Substitutions in a nanobody designed against an Hpt domain-containing protein

The target is an Hpt domain-containing protein from Desulfobacca acetoxidans.

Target sequence: MDIEAMARELGLERDEFLEILALFLEAGWQDLTALETEFRRGAFEAAAAAAHSLKGAALNLGLQDIASQARQLEQAAKNASLEGVAGRLTSLGEQLRHLGRLAEIQQST

Starting nanobody, numbered sequentially along the chain: QVQLQESGGGLVQAGGSLRLSCAASGNILSDYLSGWYRQAPGKEREFVAAINTDGGTYYADSVKGRFTISRDNAKNTVYLQMNSLKPEDTAVYYCASDLGRYWGQGTQVTVSS

The predicted pose of the binder on its target:
């Protein structure tokens, strides 16, 4: 249900959207891993870059909640702030995992 | 089990100085971004200063030039040197590390006018 609505919003066929979603998820997990690593060591320029990349990719797919979380992490990196960072990283991981489950169900059909 | 313990808080006159210490029971202060946050009564906790794993330092605009963060890896301790203190610096100061997964219990700093 949610996959077909997302595809229609982008003007894509379901299978086309699933291919783009799979690429997004692969890059998104890499960006999330970088975000955690770079925040943990305090490499804020690198953390901001990873957040910016994830935000842009999420916006391209209309994934507004993911884009909003990534924007907040980008701002946290710019301000050298740890407040709320761990919770946002956890939330992003859950959202990516949820999308991954949706994509796997659709591909198995 | 990692514990963070702040010390060095107290009452000081405006224009005075204090040095806060944050001691860890493990290597967490050298392995992760670590820093100081503060919470004034009725306000949200805010960022003060941080030191990253490479020794780079970061400061909130309100404390730049007055506060200095440093780390002694041999002692597993992070310091906050606070100079030219103002009444607006009055708060409970917390040490934190590892994305805010570890927090100390805080130390009170009170700056009288």
């Amino acid at each position: 249900m949610d996959i077909e609505a997302m595809a229609r919003e982008l003007g894509l066929e379901r299978d086309e959207f699933l291919e783009i979603l799979a690429l997004f998820l692969e890059a998104g997990w890499q960006d999330l891993t970088a975000l955690e690593t770079e925040f943990r060591r305090g490499a804020f320029e690198a953390a901001a870059a990873a957040a910016h990349s994830l935000k842009g990719a999420a916006l391209n797919l209309g994934l507004q909640d993911i884009a909003s979380q990534a924007r907040q992490l980008e701002q946290a990196a710019k301000n050298a702030s740890l407040e709320g960072v761990a919770g946002r990283l956890t939330s992003l991981g859950e959202q990516l995992r949820h999308l991954g489950r949706l994509a796997e169900i659709q591909q198995s059909t | 089990q990692v514990q963070l313990q702040e010390s060095g808080g107290g009452l000081v006159q405006a224009g005075g100085s204090l040095r806060l210490s944050c001691a860890a029971s493990g290597n967490i202060l050298s392995d992760y971004l670590s820093g100081w946050y503060r919470q004034a009564p009725g306000k949200e906790r805010e960022f003060v200063a941080a030191i990253n794993t490479d020794g780079g330092t970061y400061y909130a605009d309100s404390v730049k030039g007055r506060f200095t963060i440093s780390r002694d890896n041999a002692k597993n301790t992070v310091y906050l040197q606070m100079n030219s203190l103002k009444p607006e610096d009055t708060a409970v100061y917390y040490c934190a590390s590892d994305l805010g997964r570890y927090w100390g219990q805080g130390t009170q700093v009170t700056v009288s006018s």

All structures and binding outcomes described here are computed predictions, not experimental measurements.

In step 1, Leu33 to Val, Gly55 to Asp and Leu99 to Val are introduced into the starting design, and predicted binding improves. Val33 in CDR1 keeps the leucine's backbone hydrogen bond to target Arg40 and its contacts with Gly42, Phe44 and Leu82, and now also rests against Arg40. Val99 in CDR3 adds contact with target Leu89 and a backbone hydrogen bond to Ala86. Position 55 in CDR2 makes no lasting contact either way. Individual contributions are unresolved, and all three substitutions pass into the incumbent, the best design so far.

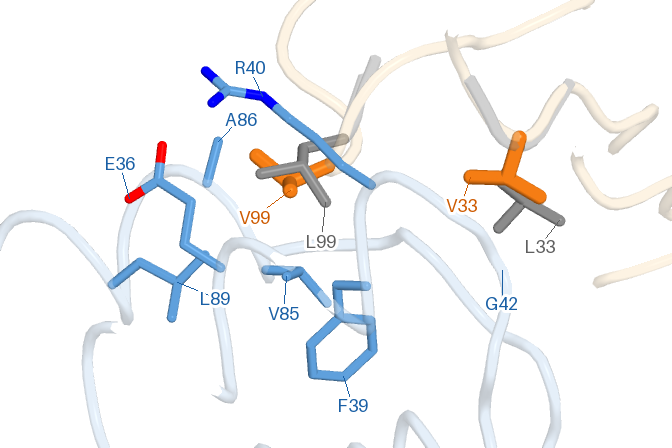
Leu99 to Val and Leu33 to Val near target Phe39, Arg40 and Ala86, with old side chains gray, new ones orange and target residues blue. Each close-up shows one of several predicted models, with close polar atoms joined by dashes; the text counts only contacts that most of the models share.

Step 2 alters the binder by Val33 to Leu, and its predicted grip loosens. Leucine retains the backbone hydrogen bond, but neither it nor binder Asp98 fits snugly against target Arg40. This isolated reversion suggests that the shorter valine contributes to the earlier gain, and valine stays.

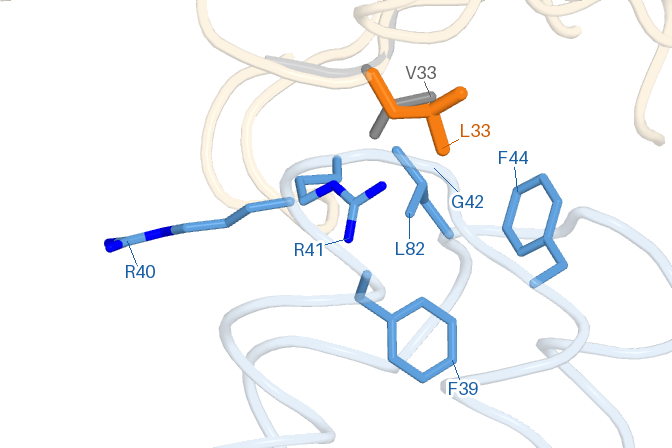
Val33 to Leu near target Arg40, Gly42, Phe44 and Leu82.

Introduced together in step 3, Val33 to Ile, Thr53 to Pro and Val99 to Phe produce a large loss in predicted binding. No reliable complex is obtained, so new contacts cannot be read. Proline removes the backbone NH at CDR2 position 53, which had hydrogen bonded with target Arg41, and the larger side chains may crowd the interface. The variant is discarded.

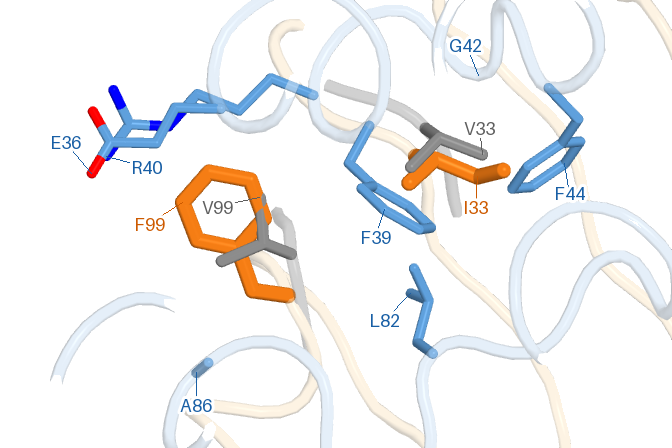
Val99 to Phe and Val33 to Ile near target Phe39, Arg40 and Leu82.

In step 4 the binder is changed by Val33 to Met and Asp98 to Trp, and severe impairment of binding is predicted. The variant's placement is again uncertain. Tryptophan cannot reproduce the salt bridge from CDR3 Asp98 to target Arg40, and methionine lengthens position 33, but either could be responsible. Neither is kept.

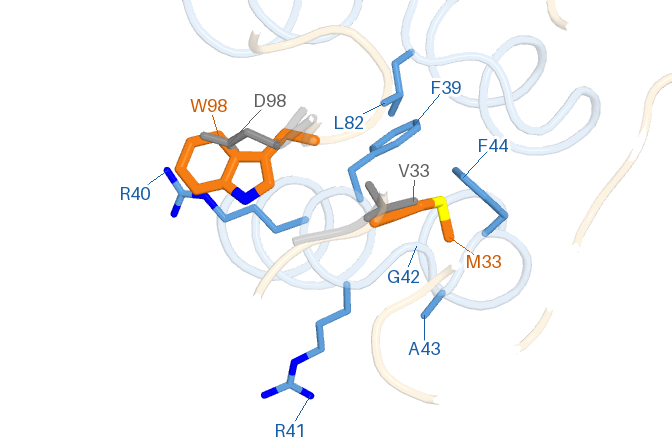
Val33 to Met and Asp98 to Trp near target Arg40 and Phe44, with the variant laid onto the earlier design's pose.

When Val33 to Gln enters the incumbent in step 5, predicted binding declines. Like leucine, glutamine keeps the backbone hydrogen bond while it and binder Asp98 lose close packing with target Arg40. Binder Tyr58 also loses its hydrogen bond to the Gly42 backbone. A longer, polar side chain appears less suited to this largely nonpolar patch, and valine remains.

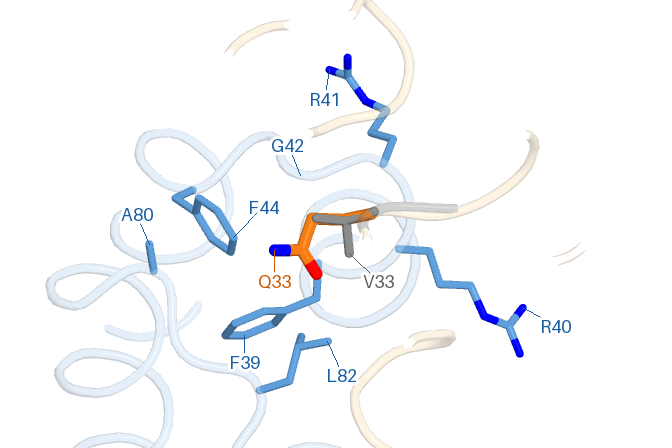
Val33 to Gln near target Arg40, Gly42, Phe44 and Leu82.

Step 6 alters CDR3 by Ala96 to Ser, Gly100 to Met and Arg101 to Ser, leaving the predicted grip about as it was. Neither serine engages the target, and Met100 only grazes target Ala86. Removing Arg101 sacrifices a salt bridge to target Glu36 but relieves a like-charge approach to Arg40. These effects may cancel, as may gains and losses elsewhere, and the incumbent stands.

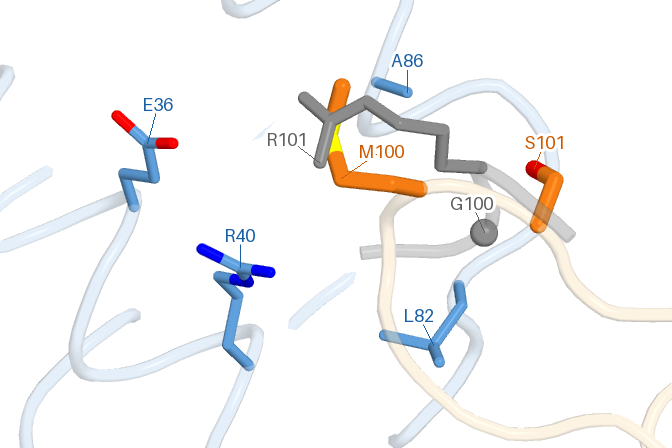
Arg101 to Ser and Gly100 to Met near target Glu36, Arg40, Leu82 and Ala86.

Introduced in step 7, Thr53 to Val produces a gain in predicted binding. Valine gives up the threonine's side-chain hydrogen bond to the backbone of target Arg41 but preserves the main-chain bond and close contact with that residue. Framework Arg45 of the binder also settles against target Glu83. A nonpolar group of similar shape may better suit the aliphatic part of Arg41, and Val53 is adopted.

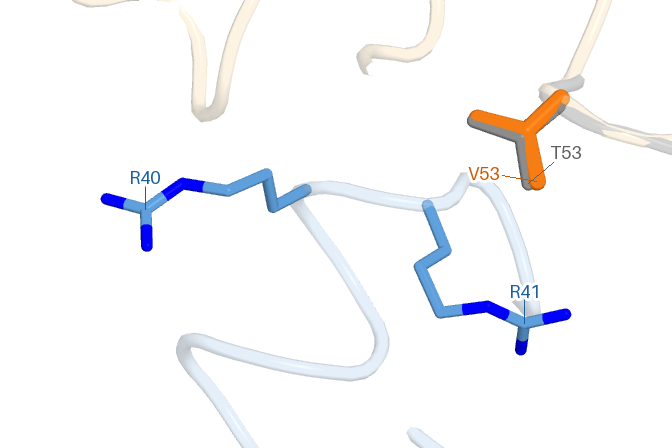
Thr53 to Val near target Arg40 and Arg41.

In step 8 the binder is changed by Tyr32 to Val and Tyr58 to Trp, and enhanced binding is predicted. Val32 in CDR1 maintains contact with target Arg40. Trp58 in CDR2 lies against target Phe44 and Ala80, as tyrosine did, without the hydrogen bond to Gly42. Its broader ring may cover this hydrophobic surface better, although the contacts do not explain the gain and neither substitution is tested alone. Both are carried forward.

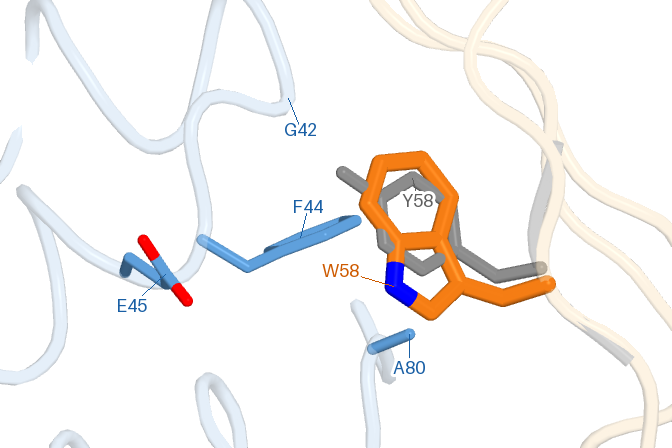
Tyr58 to Trp near target Gly42, Phe44 and Ala80.

When Val32 to Pro and Ser97 to Gln are introduced in step 9, predicted binding declines steeply. Pro32 only brushes target Arg40, and Gln97 in CDR3 loses the serine's marginal contact with Leu82. Binder Val53 loses its backbone hydrogen bond to target Arg41, and Val33 leaves Phe44. The spread of these losses suggests shifted loops, and the pair is rejected.

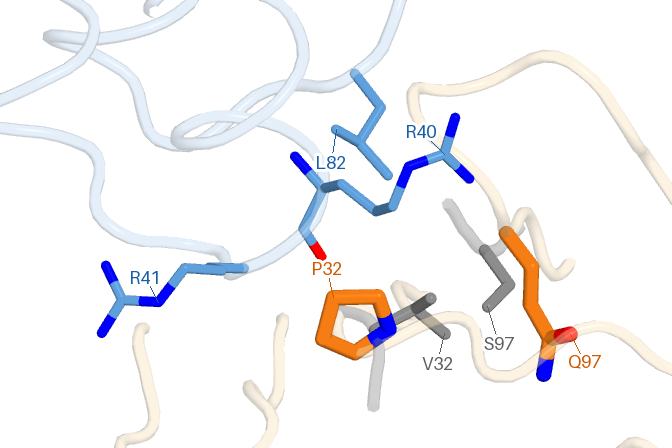
Val32 to Pro and Ser97 to Gln near target Arg40, Arg41 and Leu82.

Step 10 alters the binder by Val33 to Tyr, and its predicted grip loosens greatly. Tyrosine reaches target Ala80 and hydrogen bonds to its backbone, but binder Phe47 loses contact there, and positions 33 and 98 lose their close fit against Arg40. The ring seems to win new contacts at its neighbors' expense, so valine is retained.

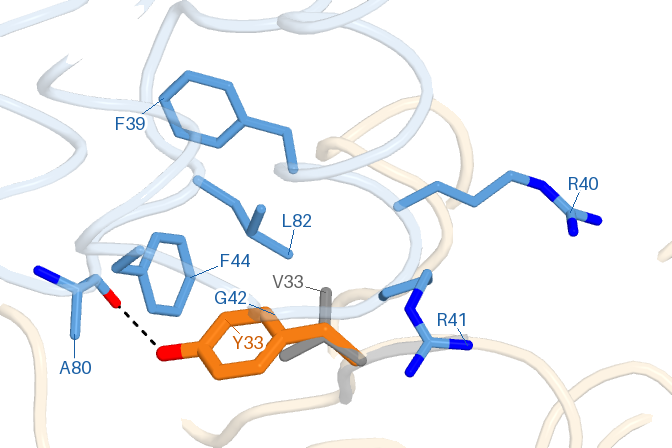
Val33 to Tyr near target Arg40, Phe44, Ala80 and Leu82.

Introduced in step 11, Val33 to Phe and Asn52 to Tyr produce a large loss in predicted binding. The complex cannot be modelled with confidence. Asn52 in CDR2 had hydrogen bonded to the backbone of target Gly42, which Val33 also touches, and two aromatic rings may not fit there. Both are dropped.

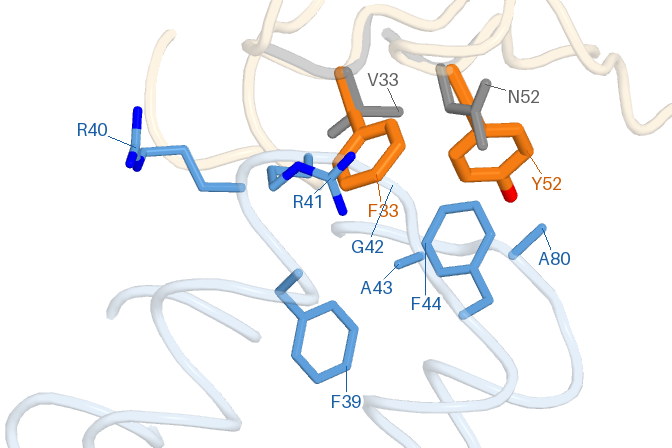
Val33 to Phe and Asn52 to Tyr near target Gly42 and Phe44, with the variant laid onto the earlier design's pose.

In step 12 the binder is changed by Val33 to Ile, Asn52 to Tyr and Trp58 to Tyr, and severe impairment of binding is predicted. No dependable arrangement emerges. Since earlier incumbents accommodate Tyr58, suspicion falls on Ile33 and Tyr52, though neither is ever tested alone. The incumbent is unchanged.

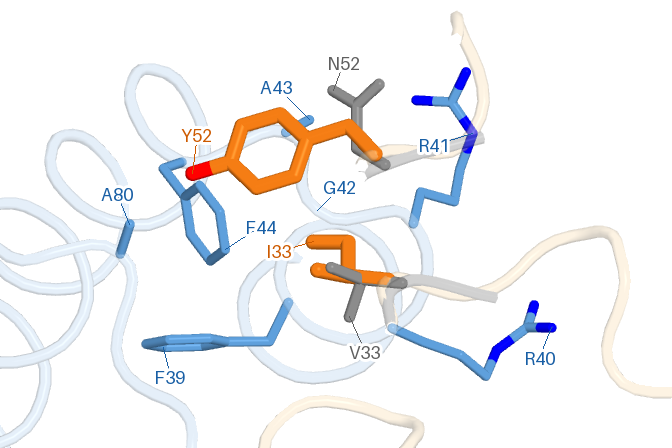
Val33 to Ile and Asn52 to Tyr near target Gly42 and Phe44, with the variant laid onto the earlier design's pose.

When Gly100 to Asp is introduced in step 13, predicted binding improves. Glycine only skimmed the target, whereas aspartate nestles along target Leu82, Glu83 and Gly84 and hydrogen bonds to the backbone of Gly84 and Ala86. Its carboxylate plausibly caps exposed NH groups where this loop enters a helix. Binder Val99 gains contact with Leu82 and Val85, while Val32 and Val33 ease away from Arg40, and Val33 from Phe44. Asp100 joins the incumbent.

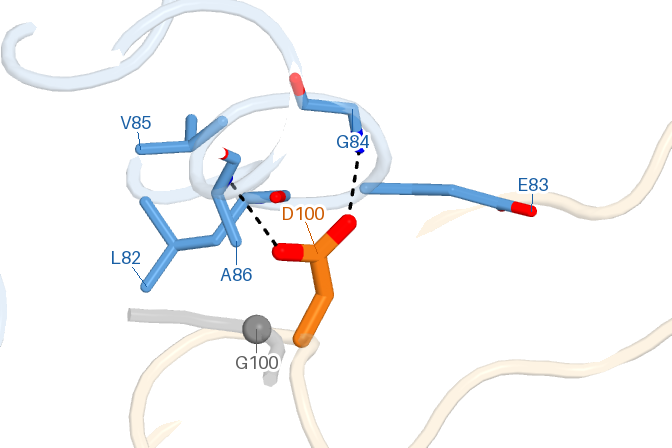
Gly100 to Asp near target Leu82, Glu83, Gly84 and Ala86.

Step 14 alters the binder by Asp100 to Ser, and its predicted grip loosens. Serine touches target Leu82 and hydrogen bonds to its backbone, but the bonds to Gly84 and Ala86 disappear, as does binder Val99's contact with Leu82. A hydroxyl appears to be an incomplete replacement for the carboxylate, and aspartate stays.

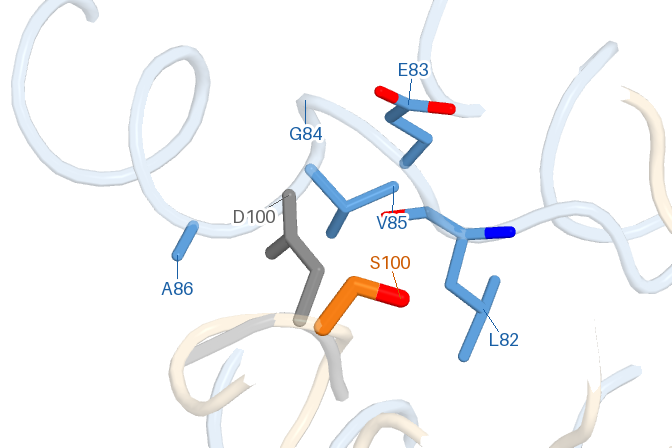
Asp100 to Ser near target Leu82, Gly84 and Ala86.

Introduced in step 15, Val32 to Leu, Asp98 to Tyr and Val99 to Ile produce a large loss in predicted binding. Leu32 and Tyr98 both lie against target Arg40, but the salt bridge from position 98 is gone. Ile99 trades contact with target Leu82 for Ala86. The missing charge pair is a plausible but unproven cause, and none of the substitutions is kept.

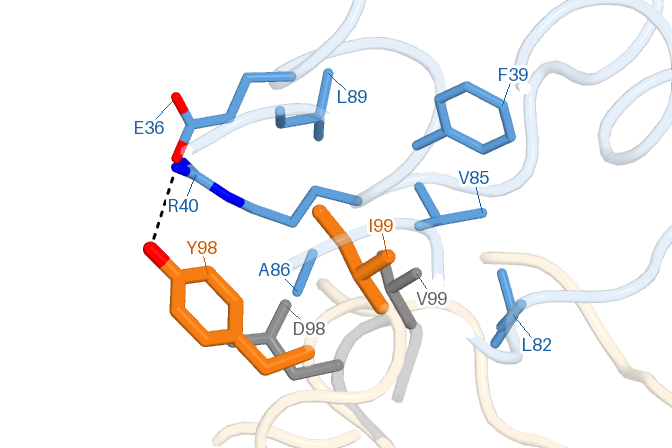
Val99 to Ile and Asp98 to Tyr near target Phe39, Arg40, Leu82 and Ala86.

In step 16 the binder is changed by Asp100 to Glu, and severe impairment of binding is predicted. Glutamate retains only the contact with target Leu82. The binder's framework also suffers: Tyr37 loses its hydrogen bond to Leu82, Arg45 its salt bridge to Glu83, and Phe47 its contact with Ala80. Binder Arg101 regains a salt bridge to target Glu36 without compensating. With charge unchanged, the extra methylene presumably spoils the fit, and aspartate is retained.

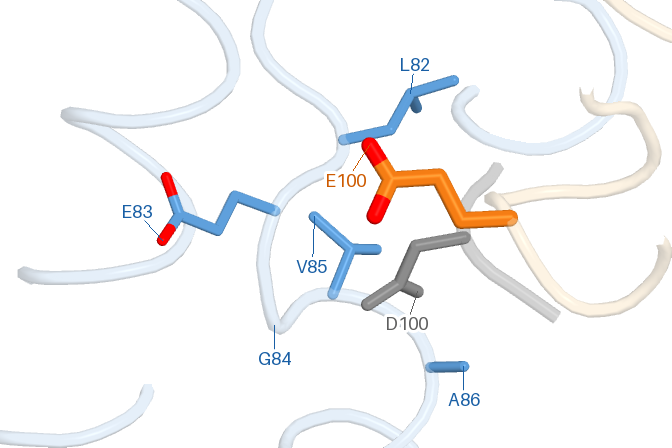
Asp100 to Glu near target Leu82, Glu83, Gly84 and Ala86.

The best design is therefore that of step 13, carrying Val32, Val33, Val53, Asp55, Trp58, Val99 and Asp100. It is predicted to bind far better than the starting nanobody, with a confidently modelled interface.

Final sequence: QVQLQESGGGLVQAGGSLRLSCAASGNILSDVVSGWYRQAPGKEREFVAAINVDDGTWYADSVKGRFTISRDNAKNTVYLQMNSLKPEDTAVYYCASDVDRYWGQGTQVTVSS

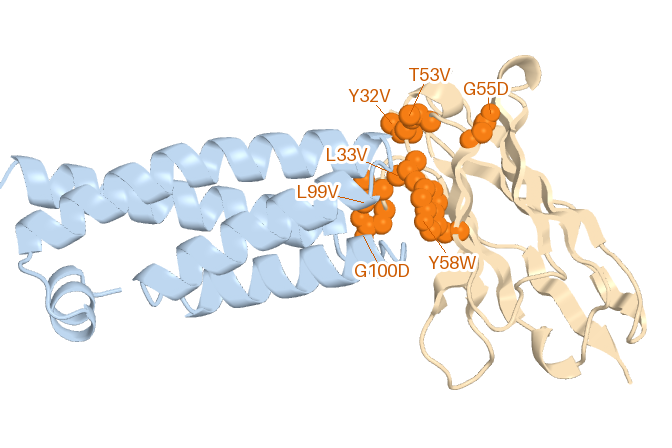
The whole final complex, with the target pale blue, the binder pale orange and side chains that differ from the start as orange spheres.

The predictions favor a binder that engages two neighboring stretches of this target, Phe39 to Phe44 and Ala80 to Ala86. On the first, binder Asp98 and Asp54 supply negative charges for target Arg40 and Arg41, Val33 and Val53 make backbone hydrogen bonds to the same arginines, and Asn52 bonds to Gly42. Between the stretches, the favored design places compact hydrophobic side chains at binder positions 33 and 99 and an aromatic ring at 58. On the second, the short carboxylate of binder Asp100 meets the target backbone, supported by framework Tyr37, Arg45, Phe47 and Trp103.

The predictions disfavor leucine, glutamine or tyrosine at binder position 33, and serine or especially glutamate in place of Asp100. Prolines at 32 or 53, aromatic residues at 52, 98 or 99, and isoleucine, methionine or phenylalanine at 33 also warrant caution, although these appear only in combinations. Overall, the modelled interface rewards side chains of closely matched length over added bulk.